Designing a minibinder against acyl-CoA thioesterase 2

A proline sits in a surface loop of bacterial acyl-CoA thioesterase 2, just ahead of the start of a helix. Nearby helices present leucines and valines, bordered by charged side chains. This site is the target of a 69-residue helical minibinder. All structures and binding effects described here come from computation, and none is an experimental observation.

Target sequence: MSDDSPKTTPETFLRELVAQLDLETLELNLFRGRSRDLGGRSVFGGQVIGQAIVAATRTIEGRMPHSLHAYFLLPGDMNAPIVYEVDRIRDGGSFSARRVQAIQHGRPILSMIASFQVPEDGLEHQVTMPEVPPPESLRSTAELIPQWIAEAGEVHPRILASLKRAEVLEFRPVYPWSPLKPNVTEPRQAIWFRIGQNLPDAPILHRCLLAYASDFNLIGTALRPHGKSWYSPDMVVASLDHALWFHRDLRVDDWLLYSMDSPTSQGARGMTRGQVFDRRGRLVASVAQEGLLRLTDKKA

Starting binder: MELTKEELIKFVMENKDNEDISEEILKELLKKLFGTTDEQFEEMAKTNSPKEIMRLLVFLVRFHYSLKK

Structure prediction before any mutation:
Amino acid sequence: MSDDSPKTTPETFLRELVAQLDLETLELNLFRGRSRDLGGRSVFGGQVIGQAIVAATRTIEGRMPHSLHAYFLLPGDMNAPIVYEVDRIRDGGSFSARRVQAIQHGRPILSMIASFQVPEDGLEHQVTMPEVPPPESLRSTAELIPQWIAEAGEVHPRILASLKRAEVLEFRPVYPWSPLKPNVTEPRQAIWFRIGQNLPDAPILHRCLLAYASDFNLIGTALRPHGKSWYSPDMVVASLDHALWFHRDLRVDDWLLYSMDSPTSQGARGMTRGQVFDRRGRLVASVAQEGLLRLTDKKA
Amino acid sequence: MELTKEELIKFVMENKDNEDISEEILKELLKKLFGTTDEQFEEMAKTNSPKEIMRLLVFLVRFHYSLKK
Repeated sequence: MSDDSPKTTPETFLRELVAQLDLETLELNLFRGRSRDLGGRSVFGGQVIGQAIVAATRTIEGRMPHSLHAYFLLPGDMNAPIVYEVDRIRDGGSFSARRVQAIQHGRPILSMIASFQVPEDGLEHQVTMPEVPPPESLRSTAELIPQWIAEAGEVHPRILASLKRAEVLEFRPVYPWSPLKPNVTEPRQAIWFRIGQNLPDAPILHRCLLAYASDFNLIGTALRPHGKSWYSPDMVVASLDHALWFHRDLRVDDWLLYSMDSPTSQGARGMTRGQVFDRRGRLVASVAQEGLLRLTDKKA
Repeated sequence: MELTKEELIKFVMENKDNEDISEEILKELLKKLFGTTDEQFEEMAKTNSPKEIMRLLVFLVRFHYSLKK
């Protein structure tokens, strides 16, 4: 029996958005956020990164985040709130730096540094967006899931619950790949995604939500050449760090392409990289993440 | 004749606990501060009370429009 509302719907979207991002002020530089169960054993890292950026932003005036670097230190407890402690490291003429500690039970679960910049024009260049089919020609992950379940046969109830929770973000993979029956493929993928709800014209909100979204799917890129997924019974998968650079204005309620690769796995870790493009081919963000990819021998 | 964004922000923060703000005022605030269209507001209002929409406004103002000390 579950009392949780497992899915964000059009009816609940705004309430859930505010509930997750409207951190409670406890004291100067100290905030509290809620935890949500997204079907894993611990709090989703993207949620913590998104809330940490909100906390940092509460201490900033007139500047937008241009980058963040975080380490995931301990698994988050979905049954406890998260306290965000902000250290105002620097306020310079053009840049500000903030350190955020996300704390549960007296211990940090994430440590992040974020940098904020005044608006400034400069030299411009970017790599070319990959040629991929448009999102309208692709099936969504939600449309693929019934097929994946049928092909897998018996699926653990917790995995079924996790698969049915992907509600606010719509994903359309360019190279569909079933996490229930993963095959060996190249260490790269591309996924169109968006939030299928119209959002207010608040650029900081879109950057915060991109930070949340950037932690989806990415580490799976490093598992593809091994025919494993985060649902494989012999795998322990956990993000270790996350770096994100914002390059250009973006909207997460319009289609964004997340192009990802994995240059290496070694030492029970996998390295991944990502680039985010809008539909016009503008590079709006870059991402890097390493995760734990540990094989287990029998408890799987 | 029009209120500035600064005046609108001040109005939002002064009314953060006001549960009786009319839908017309909320619609105008979201439009002028955050570009929300009439169609977007109508969808929002179908499933969210004025109090819930006001909470969204307060959140967005704090998050997007930094308040001066």

In the starting design, the binder's fourth helix supplies most of the interface, running from target R15 past L21 and V54 to the region around the loop proline, P200. Binder F34, on the second helix, also touches this loop, while M44 and N48 lie against target L14. Each variant is made from the best design so far and compared with it.

What happens with F59Y, in the binder's fourth helix?

Result: The variant is far less likely to bind, by the model, and is set aside. Binder F59 rests against target L21 and D22, whereas the tyrosine variant cannot be placed reliably on the target. The added hydroxyl may be hard to accommodate beside a leucine, but there are no dependable new contacts to test that idea.

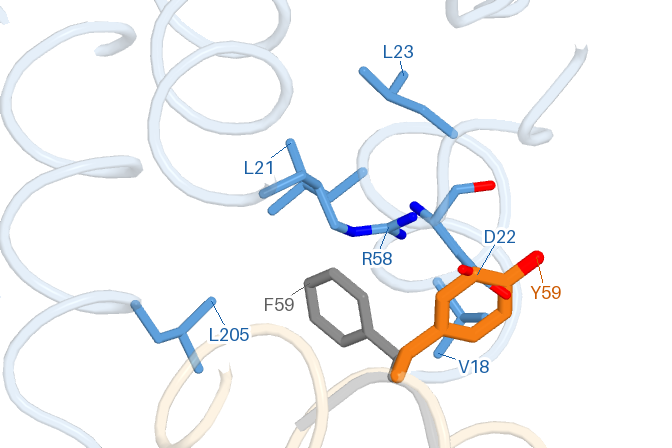
F59Y, laid onto the earlier design's pose near target L21, D22 and L205, with the old side chain gray, the new one orange and target residues blue. Only one of the repeated predictions is pictured each time, with dashes for its possible hydrogen bonds; the description keeps to bonds found in a majority of the models.

How does H64L, near the end of the same helix, affect the complex?

Result: Predicted affinity is lower, so the histidine stays. It lies against target A202 and P203, where the loop turns into a helix. With leucine, the binding arrangement becomes uncertain. Leucine cannot hydrogen bond through its side chain, which may be a drawback beside exposed backbone.

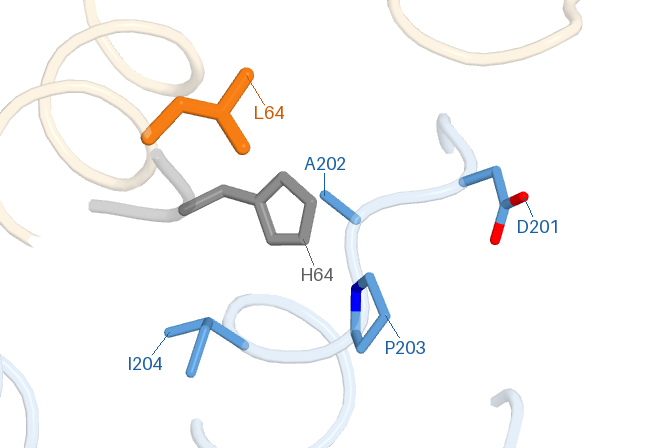
H64L beside target A202, P203 and I204.

What follows from E52D, which shortens an acidic side chain on the fourth helix?

Result: This variant is predicted to bind more tightly and becomes the best design so far. Aspartate keeps both the contact and the salt bridge that glutamate makes with target R15. Elsewhere, binder L30 and M44 reach target P200, T47 trades its contacts with target E11 and R15 for one with P10, and R55 leaves target V18. The shorter side chain may let the binder settle differently, though the salt bridge itself does not explain the gain.

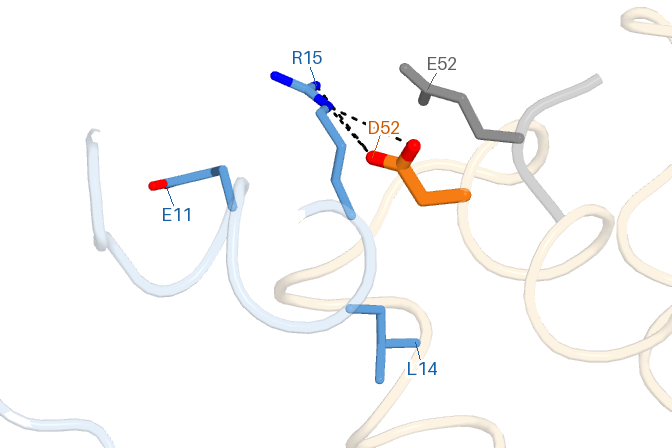
E52D with target E11, L14 and R15.

With D52 in place, what does L67Y do in the binder's tail?

Result: Predicted affinity is about the same, and the change is not kept. Binder L67 touches target T57, I60 and I204 and forms a backbone hydrogen bond with G62. Tyrosine makes no lasting contact, but binder H64 now touches target I204 and S66 hydrogen bonds to the backbone of target I60. Either these compensate, or the leucine contributes little.

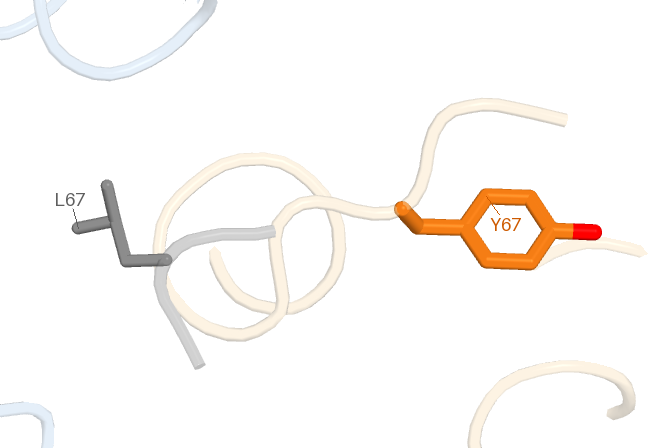
L67Y, with the old binder laid onto the new pose and no target residue near enough to draw.

What is the effect of F63Y, on the fourth helix?

Result: The change is predicted to destabilize the complex and is dropped. Binder F63 sits among target V54, T57, R58, I204 and C208. Tyrosine retains these neighbors except R58, which binder R62 now touches. The patch is largely nonpolar, so a plausible cost is a hydroxyl with no hydrogen-bond partner.

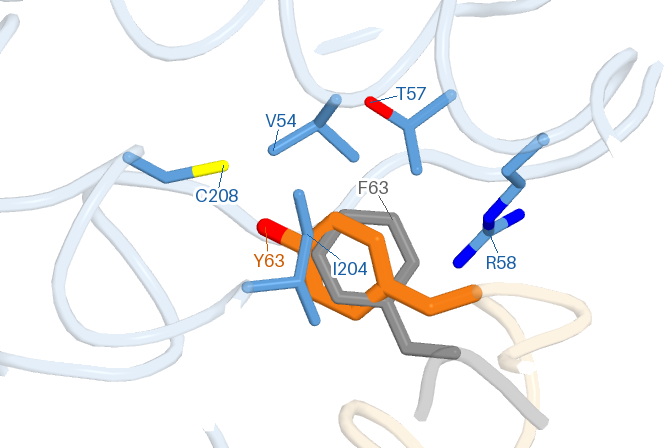
F63Y among target V54, T57, R58, I204 and C208.

How does F63D + K69E, which adds acidic residues to the fourth helix and the tail, compare?

Result: The pair is predicted to bind more weakly, and neither change is kept. Binder D63 forms a salt bridge with target R58 but gives up the ring's contacts with V54, T57, I204 and C208. Binder K69 only grazes target E61, while E69 hydrogen bonds to target T25. The new polar bonds probably fail to repay the lost nonpolar contact, although the two changes cannot be judged separately.

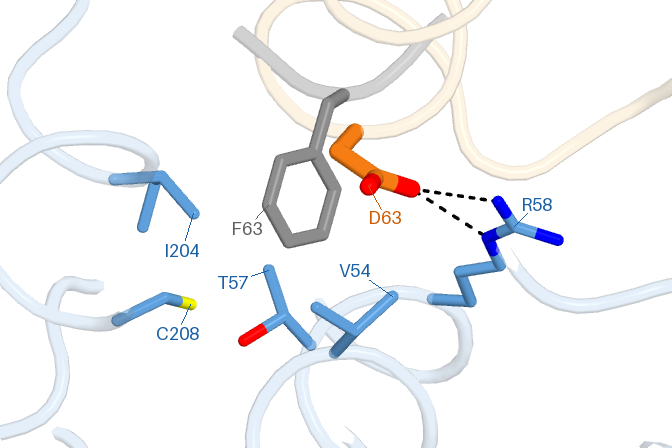
F63D with target V54, T57, R58, I204 and C208.

What about L56F + F63L, which exchanges leucine and phenylalanine along the fourth helix?

Result: Predicted affinity is higher, and both changes are carried forward. Binder L56 touches target L14, V18 and P200; the larger F56 also reaches L17 and L205. Binder L63 still meets target V54, T57, I204 and C208, though not R58. Binder F59 gains target L205, while L30 loses its contact with target P200 and R62 its salt bridge with target D22. The pair seems to fit the nonpolar surface better, but neither change can take the credit alone.

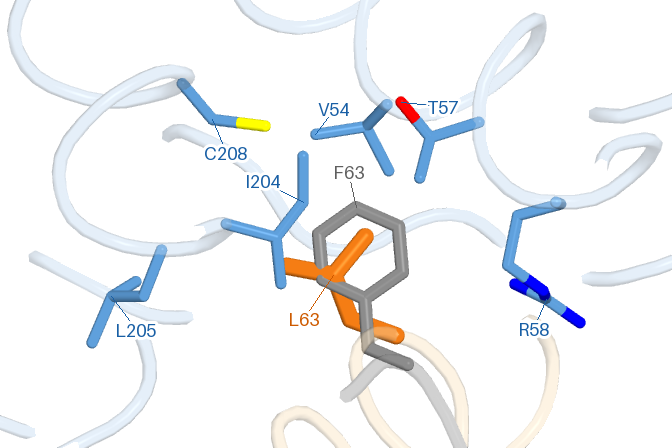
F63L with target V54, T57, I204 and L205.

In this new background, what does F59E do?

Result: Predicted affinity is much lower, so F59 remains. Its ring here contacts target L17, L21, D22 and L205, and with glutamate the model finds no trustworthy placement for the binder. A negative charge among leucines and next to an aspartate is probably both costly to bury and repelled.

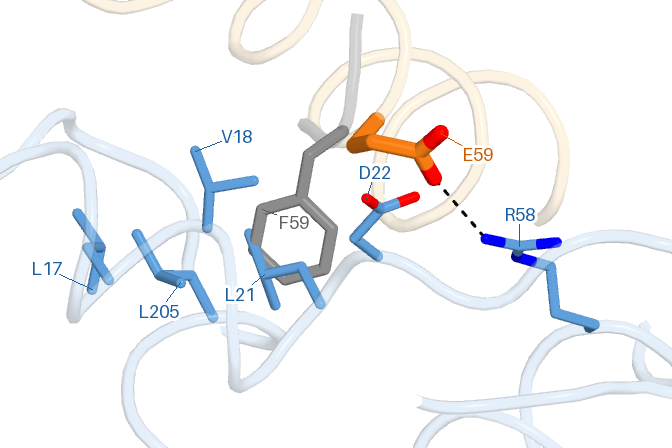
F59E near target L17, L21, D22 and L205.

How does the design fare with H64E?

Result: The change is predicted to stabilize the complex and joins the best design so far. Binder H64 only brushes target A202, P203 and I204. Glutamate sits firmly against them and hydrogen bonds to the backbone of target I204 and L205. Backbone NH groups in a helix's first turn lack partners within the helix, so the carboxylate probably acts as a cap, which leucine could not do. Binder F34 also gains a backbone hydrogen bond with target D201 while leaving A202, and T47 loses one with target E11.

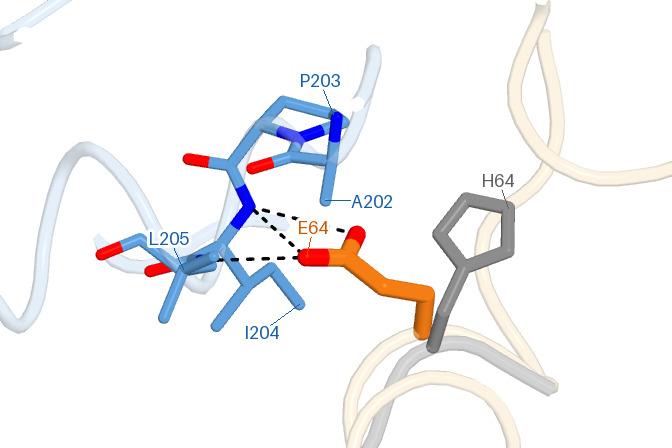
H64E with target A202, P203, I204 and L205.

What comes of F34A + L63N, in the second and fourth helices?

Result: By the model, this variant is less likely to bind, and it is discarded. Alanine loses binder F34's contact with target P200 and its backbone bond with D201. Binder N63 hydrogen bonds to target D22 and R58 instead of covering V54, T57, I204 and L205. The binder shifts, with M44 and N48 leaving target L14 and the third helix meeting target Q197, N198 and P200. Either loss of nonpolar contact could be responsible, or both.

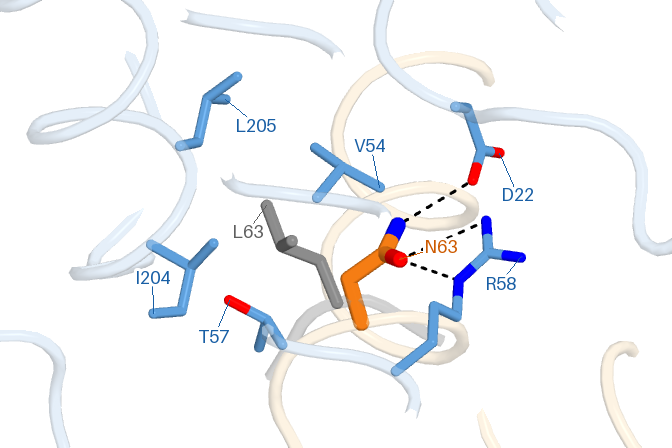
L63N with target D22, V54, T57, R58, I204 and L205.

What does L30F do on the second helix?

Result: The variant is about as likely to bind, by the model, and L30 is retained. Leucine makes only glancing contact with target P200, while phenylalanine lies against it. Binder F34, F56 and L60 already touch that proline, so further coverage may add little.

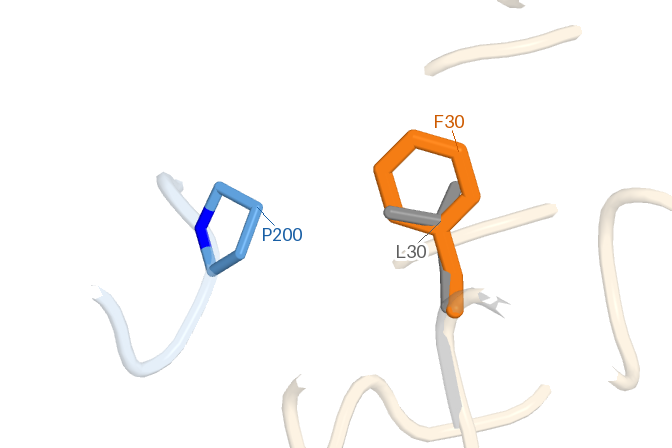
L30F beside target P200.

What happens when E64N puts a neutral amide on the fourth helix?

Result: The binder is predicted to bind more weakly, and E64 stays. Asparagine just skims target A202 and I204, without glutamate's hydrogen bonds to the backbone of I204 and L205. Binder F34 also loses its hold on target P200 and D201, though T47, N48 and F59 pick up contacts elsewhere. Polarity alone seems insufficient: capping this helix probably needs glutamate's reach, its charge, or both.

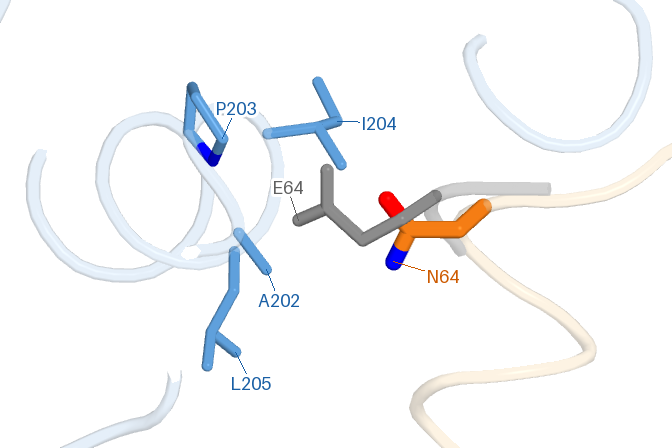
E64N with target A202, P203, I204 and L205.

How does S66K, in the tail, compare?

Result: Predicted affinity is essentially unchanged, so the serine is kept. Both residues touch target E61, but serine hydrogen bonds to the backbone of target I60 and lysine to that of R58. Binder R62 gains a salt bridge with target D22, while N48 loses a hydrogen bond to target L14 and L60 loses contact with target L205. These exchanges appear to balance.

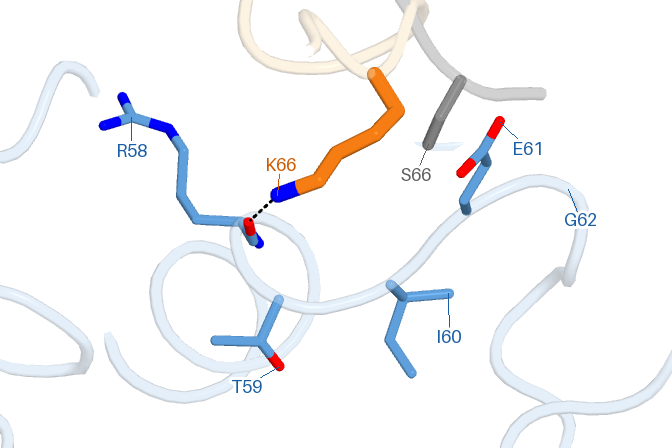
S66K near target R58, I60 and E61.

What is the outcome of L30I + F59W, in the second and fourth helices?

Result: The pair is predicted to destabilize the complex and is not adopted. Binder I30 meets target P200 more fully than leucine does. Binder W59 keeps the phenylalanine's contacts with target L21, D22 and L205 and adds L17 and V18. The contacts do not explain the decline. Tryptophan may be too bulky here, but the isoleucine could also contribute.

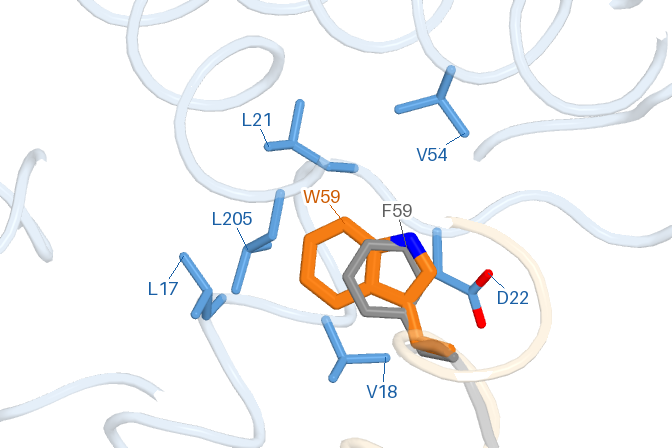
F59W among target L17, V18, L21, D22 and L205.

What does F59N do?

Result: The variant is predicted to bind far more weakly and is set aside. Binder N59 touches and hydrogen bonds to target D22 but loses the ring's contacts with L21 and L205. Binder F56 also leaves target L205, D52 no longer lies against target R15, and N48 loses its hydrogen bond to target L14. A small polar side chain apparently cannot replace a ring that helps seat the whole helix.

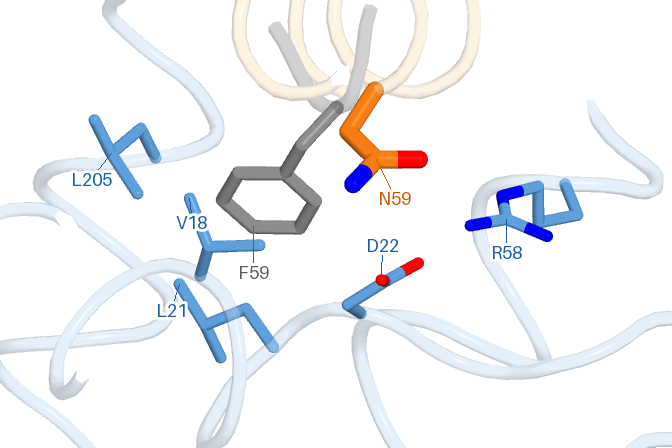
F59N with target L21, D22 and L205.

The best design overall carries E52D + L56F + F63L + H64E. By the model, it is far more likely to bind than the starting design, and its interface is predicted with confidence.

Final binder: MELTKEELIKFVMENKDNEDISEEILKELLKKLFGTTDEQFEEMAKTNSPKDIMRFLVFLVRLEYSLKK

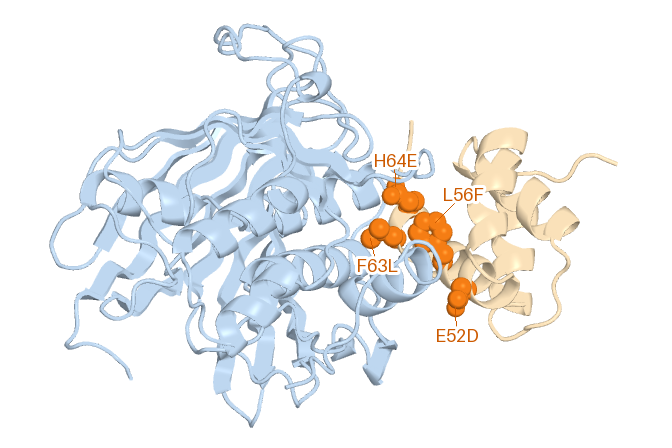
The final complex, with the target pale blue, the binder pale orange and the side chains that differ from the start as orange spheres.

For this target, the predictions favor a helix with a nonpolar middle and an acidic residue toward each end. Binder position 59 is the most demanding: phenylalanine against target L21 and L205 is preferred to every replacement tried. Phenylalanine at binder position 56 and leucine at 63 are favored as a pair, covering the surface from target L14 and V18 to V54 and I204. At the ends, the model prefers binder D52 opposite target R15, and binder E64 at the exposed backbone of target I204 and L205. Binder F34 is worth keeping against target P200, though it is changed only as part of a pair.

The changes tried at binder positions 30, 66 and 67 offer no predicted gain. The predictions argue against polar or charged side chains at binder positions 59 and 63, even where they form a new hydrogen bond or salt bridge, and against leucine or asparagine at 64.